Client: What is the starting design, and how does it sit on its target?

Consultant: It is a nanobody against a bacterial DUF503 domain-containing protein, and the predictions give it no settled position there. All structures and outcomes here are computed, and none has been checked by experiment.

Client: These are the sequences, each numbered consecutively along its chain rather than by an antibody scheme.

Target: MPAHCGVMTIELRFPEAQTLKDKRQVLHSLLDRLAARFNLSVAETDGNDLHQRAAIALACVANSPEHCREVLDKALALVESEPRAMVLSVEKEVG

Nanobody: QVKLQQSGGGLVQPGGSLRLSCAASESTVSNKPAGWYRQAPGNQRELVATISATDATRYADSVKGRFTISRDNAKNTVYLQMNNLEPGDTAVYYCNLIVRIRPGLDEDYWGQGTQVTVSS

Folding the sequences together gives this model.
């Protein structure tokens, strides 16, 4: 197959966020950095009204499954570098 | 029900070291977010250190370079190594483990607390 798709869902907690505004500042900064650094579609998918939790999804298309995994792994490293967020879980599927 | 049993606290002189332990039962610690928090008298509970599901670690500015969070999956235990202790580190320390009950729902479990006292 000439095209492959990778999808990754990351669940996050923001332990120091006291308001929805606190969380959204961190989350939107993170989403902006992901979109700027990588050729990915990114979106918040759950937890919009929760001040300490969010779920995000990342998707990429590439000409090999290895490249999809490489992009998603690098994106995960960027998420892990954010000190105000804690990764609760990661699910990744490449097809 | 997940239970967290803490140990390793006590009285120590400034500059000393302690290692706090937090042993889990009825859940593993591997690949689960965990943390250490502390509460001094008259203060709110504050975050000290966290370890994420992917082993990323984070520290409060006041403890960076002195404290290390870690886990040992074989012993099912989360640790806080505390070096160069200062009187300001005096507090009750609580460990925390976050367990996913189902997608989108997680639950916090807390240890019973252990006293750390740093005084000359």
């Amino acid at each position: 197959m000439p095209a492959h798709c990778g999808v990754m869902t990351i669940e996050l907690r923001f332990p120091e966020a006291q308001t929805l505004k606190d969380k959204r500042q961190v989350l939107h900064s993170l989403l902006d950095r992901l979109a700027a650094r990588f050729n990915l579609s990114v979106a918040e998918t759950d937890g919009n009204d929760l001040h300490q939790r969010a779920a995000i999804a990342l998707a990429c298309v590439a000409n090999s499954p290895e490249h999809c995994r490489e992009v998603l792994d690098k994106a995960l490293a960027l998420v892990e570098s954010e000190p105000r967020a804690m990764v609760l879980s990661v699910e990744k599927e490449v097809g | 029900q997940v239970k967290l049993q803490q140990s390793g606290g006590g009285l120590v002189q400034p500059g000393g070291s302690l290692r706090l332990s937090c042993a889990a039962s009825e859940s593993t610690v591997s690949n689960k977010p965990a943390g250490w928090y502390r509460q001094a008298p008259g203060n709110q509970r504050e975050l000290v250190a966290t370890i994420s599901a992917t082993d990323a670690t984070r520290y409060a500015d006041s403890v960076k370079g002195r404290f290390t969070i870690s886990r040992d999956n074989a012993k099912n235990t989360v640790y806080l190594q505390m070096n160069n202790l200062e009187p300001g580190d005096t507090a009750v320390y609580y460990c925390n483990l976050i367990v996913r009950i189902r997608p989108g729902l997680d639950e916090d479990y807390w240890g019973q607390g252990t006293q750390v006292t740093v005084s000359s």

Does Ala56→Val, in the binder's CDR2, weaken the interaction?

Consultant: No, the predicted interaction tightens. The binder settles into place, with Val56 against Glu80 on a target helix, perhaps because the branched side chain offers more packing surface. This mutant becomes the baseline.

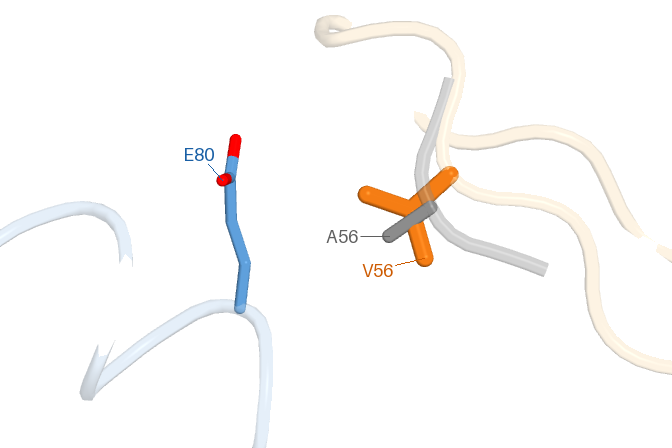
Binder Ala56→Val beside target Glu80, with the old side chain gray, the new one orange and target residues blue. Here and below, any dashes link polar atoms that lie close in one sampled model; only those that persist from model to model count as bonds in the text.

Client: Does Asp108→Glu, in CDR3, leave affinity intact?

Consultant: No, predicted affinity drops sharply. Asp108 forms a salt bridge with Arg13 on a target strand, and with glutamate the binder has no reliable placement. The charge is the same, so the extra length probably matters. Asp108 stays.

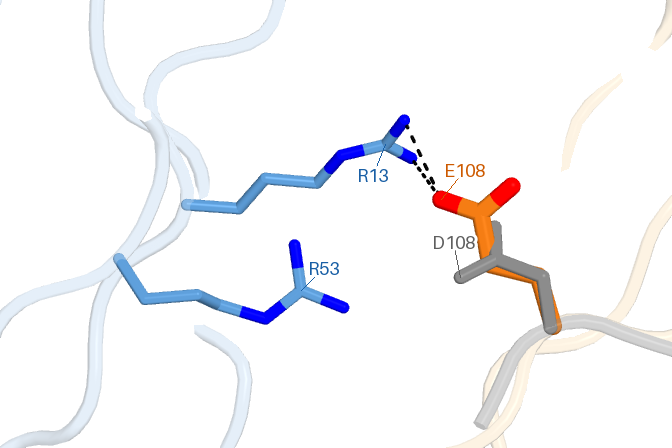
Binder Asp108→Glu with target Arg13 and Arg53.

Client: Does Asp106→Ser, also in CDR3, leave binding unchanged?

Consultant: No, modelled binding goes down. Asp106 rests against target Arg53 and forms a salt bridge with it, though it also lies near the like-charged target Glu11. With serine the pose becomes uncertain; it may be too small to replace what aspartate provides. The baseline stands.

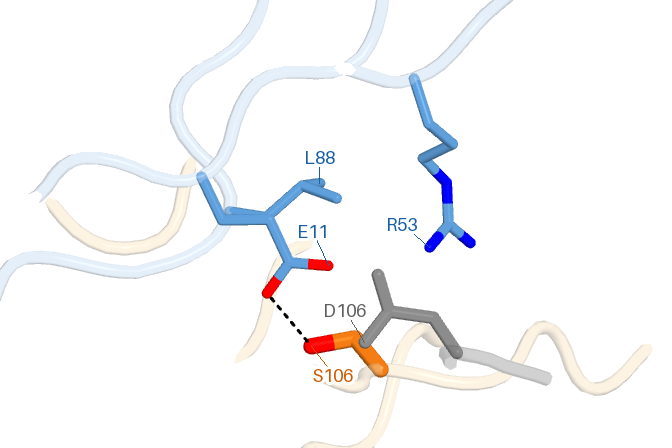
Binder Asp106→Ser with target Glu11, Arg53 and Leu88.

Client: Should I expect Val56→Ala with CDR3's Arg100→Tyr to boost binding?

Consultant: No, expect a decline. Ala56 still touches target Glu80, but Tyr100 merely leans on target Glu11 and Ser89, where arginine has salt bridges to Glu11 and Glu91 and a hydrogen bond to Ser89. Binder Asp106 escapes Glu11 and pairs with target Arg13. Losing arginine's charge is plausibly costly, but either mutation could contribute, and neither is kept.

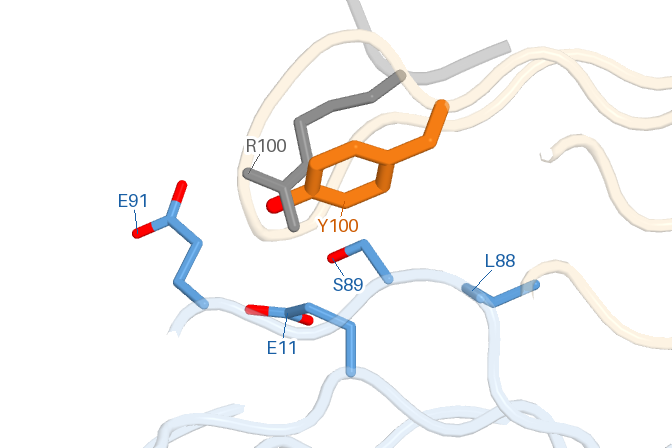
Binder Arg100→Tyr with target Glu11, Leu88, Ser89 and Glu91.

Client: Does Leu105→Glu with Asp108→Arg, both in CDR3, weaken the interaction?

Consultant: Yes, it greatly weakens the predicted interaction, leaving no clear pose. Leu105 only grazes target Arg53, whereas Asp108 pairs with target Arg13. Putting a positive charge opposite Arg13 is the likelier culprit, though the mutations are not separated. Both are dropped.

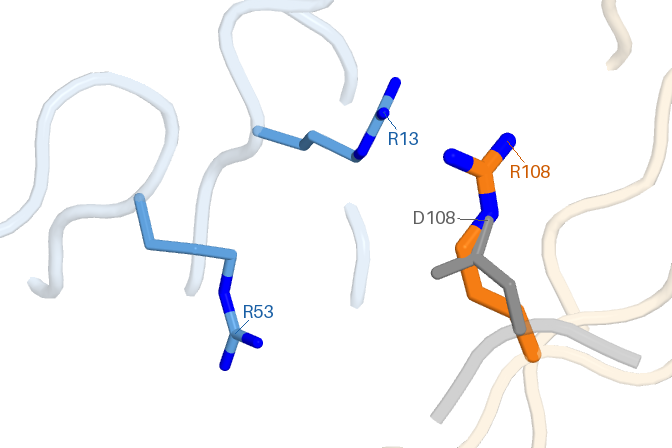
Binder Asp108→Arg with target Arg13 and Arg53.

Client: Does Thr50→Phe, in CDR2, leave affinity intact?

Consultant: No, computed affinity drops. Thr50 nestles against target Met86, and with phenylalanine the docking is unresolved. The ring may be too bulky there, so threonine stays.

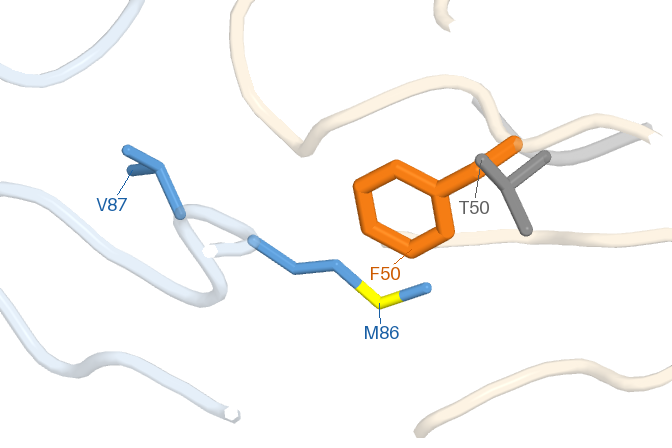
Binder Thr50→Phe with target Met86 and Val87.

Client: Does Asp108→Asn leave binding unchanged?

Consultant: No, predicted binding goes down steeply, and no dependable pose remains. Asparagine has aspartate's size but cannot form the salt bridge to target Arg13. Taken with the glutamate mutant, this suggests the position needs both negative charge and short reach. The baseline holds.

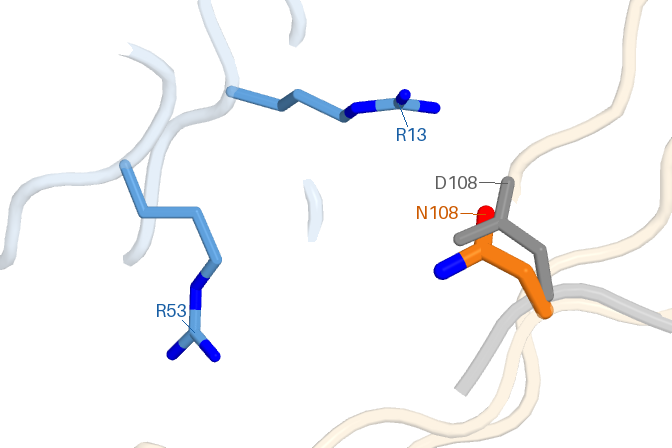
Binder Asp108→Asn with target Arg13 and Arg53.

Client: Should I expect Gly104→Tyr, in CDR3, to boost binding?

Consultant: No, expect a large decline. Gly104 brushes target Glu11 and Asp46, while the tyrosine mutant finds no definite position. The loop may need glycine's flexibility, or lack room for a ring. Glycine stays.

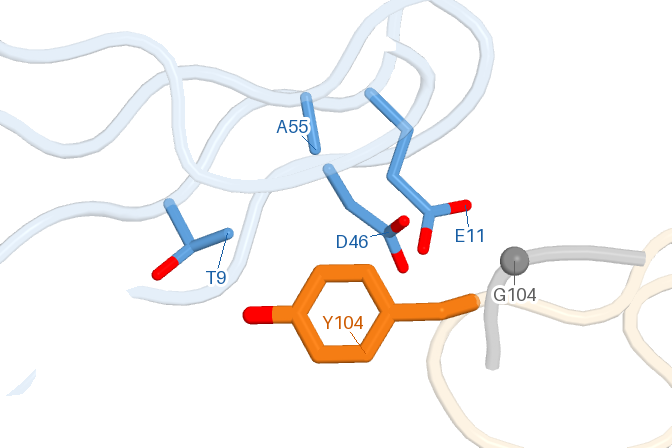
Binder Gly104→Tyr with target Thr9, Glu11, Asp46 and Ala55.

Client: Does Ser52→Met with Arg58→Tyr, both in CDR2, weaken the interaction?

Consultant: Yes, the modelled interaction is far weaker. Ser52 sits against target Val87, while Arg58 hydrogen-bonds to the backbone of target Glu80 and lies along Pro83. The mutant loses that defined arrangement. Crowding by methionine or loss of arginine's hydrogen bond could explain it, and neither mutation is retained.

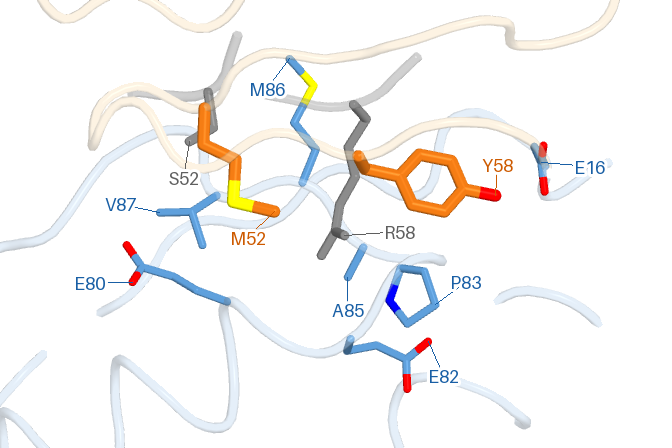
Binder Ser52→Met and Arg58→Tyr with nearby target residues, including Glu80, Pro83 and Val87.

Client: Does Ala53→Ile, in CDR2, leave affinity intact?

Consultant: No, predicted affinity falls a long way. Binder Ala53 makes a backbone-to-backbone hydrogen bond with target Val87 and touches Leu88; with isoleucine the placement is unclear. Such a bond needs the main chains close together, which a bulky branched side chain could prevent. Alanine stays.

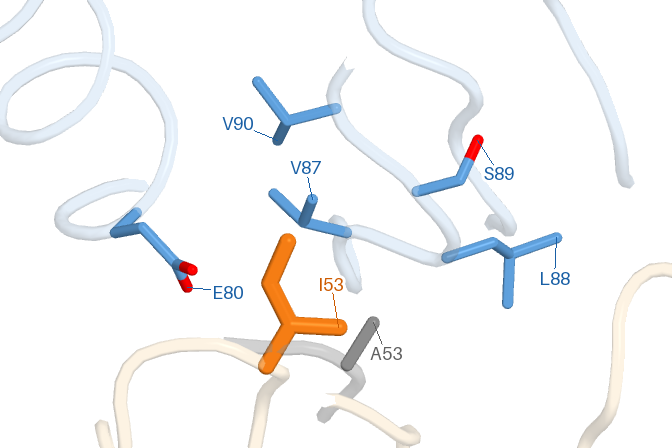
Binder Ala53→Ile with target Glu80 and the Val87 to Val90 stretch.

Client: Does Asp106→Tyr leave binding unchanged?

Consultant: No, predicted binding goes up. Tyrosine gives up the salt bridge to target Arg53 but still packs there, also covers target Glu11 and Leu88, and hydrogen-bonds to Glu11 and Ser89. The like-charge pairing disappears, although binder Arg100 loses its bond to Ser89. Serine also removes the charge yet fares worse, so the ring's packing and its hydroxyl's reach probably account for the gain. This is the new baseline.

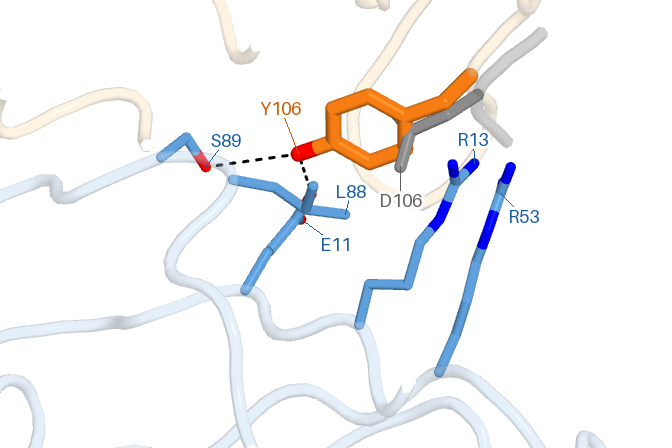
Binder Asp106→Tyr with target Glu11, Arg13, Arg53, Leu88 and Ser89.

Client: Should I expect Leu105→Val to boost binding?

Consultant: No, expect essentially no change. Either side chain just skims target Arg53, so shortening it appears to matter little. The baseline keeps leucine.

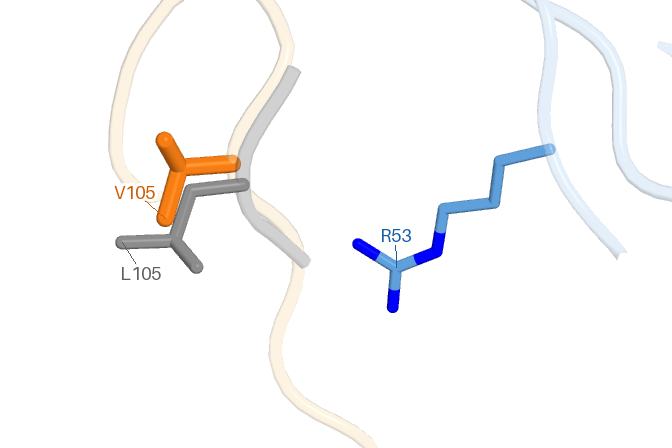
Binder Leu105→Val beside target Arg53.

Client: Does Arg58→Trp with CDR3's Ile98→Phe weaken the interaction?

Consultant: Yes, the computed interaction weakens. Trp58 loses the hydrogen bond to target Glu80's backbone and makes only glancing contact with target Glu16 and Pro83. Phe98 keeps isoleucine's contact with target Leu88 but trades Arg13 for Arg53. Either shift could be responsible, so the baseline stays as it is.

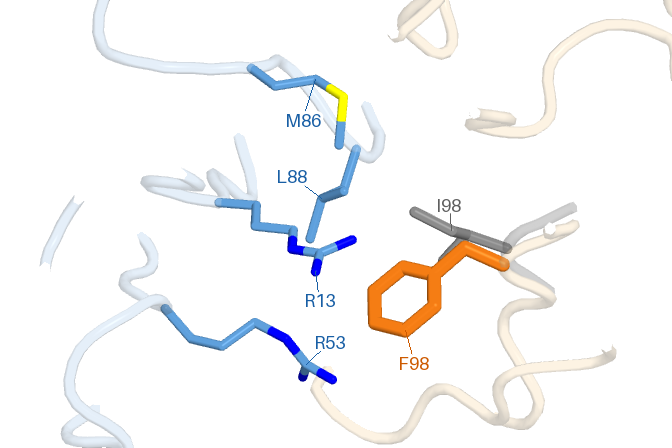
Binder Ile98→Phe with target Arg13, Arg53, Met86 and Leu88.

Client: Does Arg58→Ser with Tyr106→Ala leave affinity intact?

Consultant: No, predicted affinity drops heavily and the pose becomes unreliable. Serine probably cannot reach target Glu80's backbone, and alanine has neither the ring nor the hydroxyl that engage target Glu11, Arg53, Leu88 and Ser89. Their shares of the loss are unknown, and both are discarded.

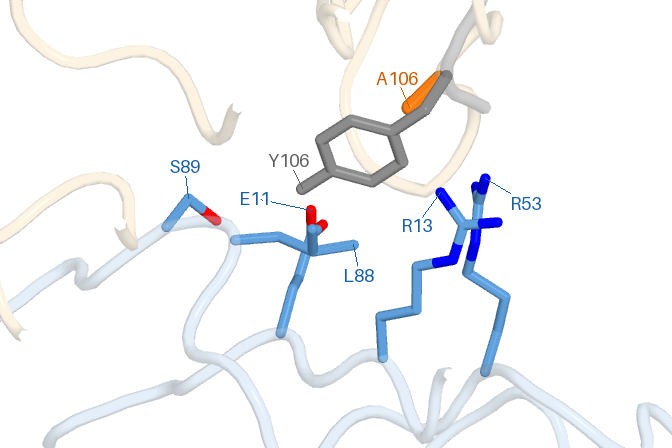
Binder Tyr106→Ala with target Glu11, Arg13, Arg53, Leu88 and Ser89.

Client: Does Thr50→Ile with Thr54→Glu, both in CDR2, leave binding unchanged?

Consultant: No, modelled binding goes far down, with no settled pose. Thr50 contacts target Met86, and Thr54 hydrogen-bonds to target Glu80. Glutamate could repel Glu80, while isoleucine might crowd Met86; this mutant cannot distinguish the two. Both threonines stay.

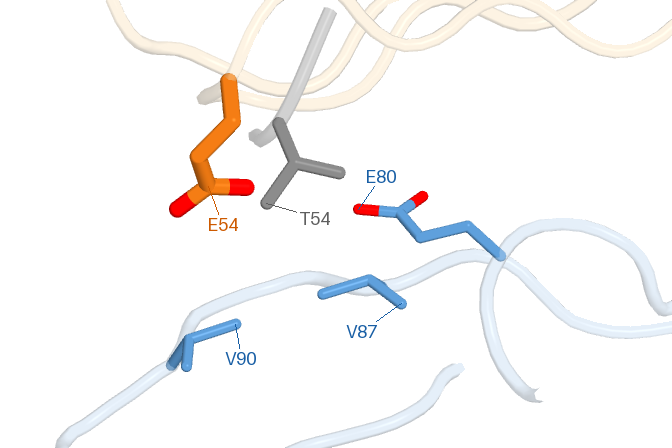
Binder Thr54→Glu with target Glu80, Val87 and Val90.

Client: Should I expect CDR1's Asn31→Gly with Leu105→Val to boost binding?

Consultant: Yes, a boost is predicted, though the contacts do not explain it. Position 31 has no lasting contact with the target either way, and Val105 grazes target Arg53 as leucine does. Since Leu105→Val alone is neutral, the gain points to Gly31 or the combination, possibly through loop shape. Both enter the baseline.

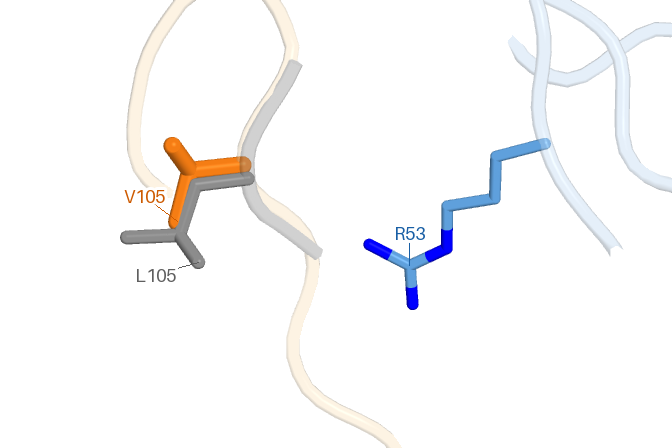
Binder Leu105→Val next to target Arg53.

Client: Does Arg58→Lys with CDR3's Ile101→Leu weaken the interaction?

Consultant: No, the predicted interaction tightens. Lys58 keeps the contact with target Pro83 and hydrogen-bonds to the backbones of target Glu80, Glu82 and Ala85, where arginine bonds only to Glu80. Its compact charged tip seems to suit the carbonyls at this helix end. Binder framework Leu47 also comes to rest on target Pro15 and Glu16. Neither residue at 101 steadily touches the target, but an indirect contribution remains possible. Both mutations are kept.

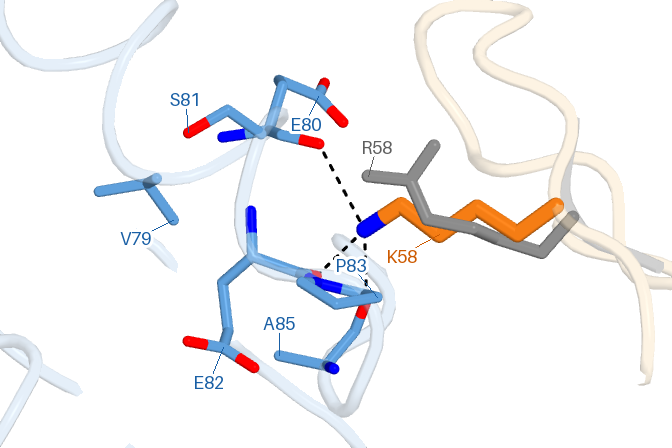
Binder Arg58→Lys with target residues Val79 to Pro83 and Ala85.

Client: Which design is best overall?

Consultant: That last mutant, carrying Asn31→Gly, Ala56→Val, Arg58→Lys, Ile101→Leu, Leu105→Val and Asp106→Tyr. It is predicted to bind far better than the start, with a well-defined interface.

Final sequence: QVKLQQSGGGLVQPGGSLRLSCAASESTVSGKPAGWYRQAPGNQRELVATISATDVTKYADSVKGRFTISRDNAKNTVYLQMNNLEPGDTAVYYCNLIVRLRPGVYEDYWGQGTQVTVSS

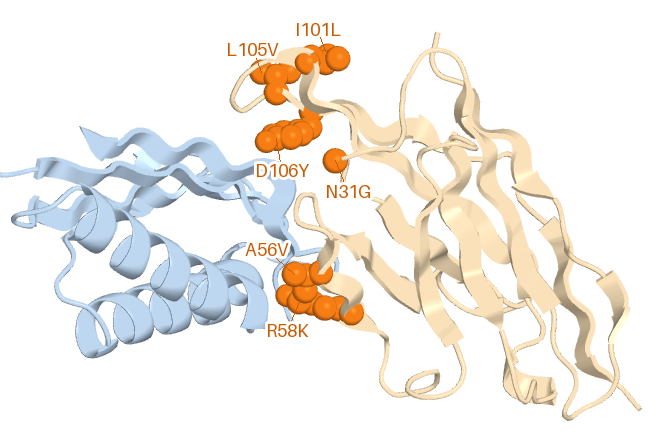
The final complex, target pale blue and binder pale orange, with side chains that differ from the start as orange spheres.

Client: So what does this target want from a binder?

Consultant: The predictions favor a close fit along the target strand from Met86 to Leu88, using compact side chains at binder Thr50, Ser52 and Ala53, supported by Pro33 and Ile98. Around target Glu80 they favor a neutral hydrogen-bonding Thr54, Val56 for packing, and a long, positive side chain at 58, lysine in the best design.

In CDR3 they favor matched charges: Arg100 for target Glu11 and Glu91, and the short, acidic Asp108 for target Arg13. Tyr106 supplies both packing and hydrogen bonds, while Gly104 bonds to target Glu11 through its backbone. Position 105 accepts leucine or valine.

They argue against bulk at binder positions 50, 53 and 104, a small side chain at 106, and lengthening or neutralizing Asp108. Larger residues at 52 and 98, an acid at 54, rings or serine at 58, and losing Arg100 also look unfavorable, though that evidence comes only from paired mutations.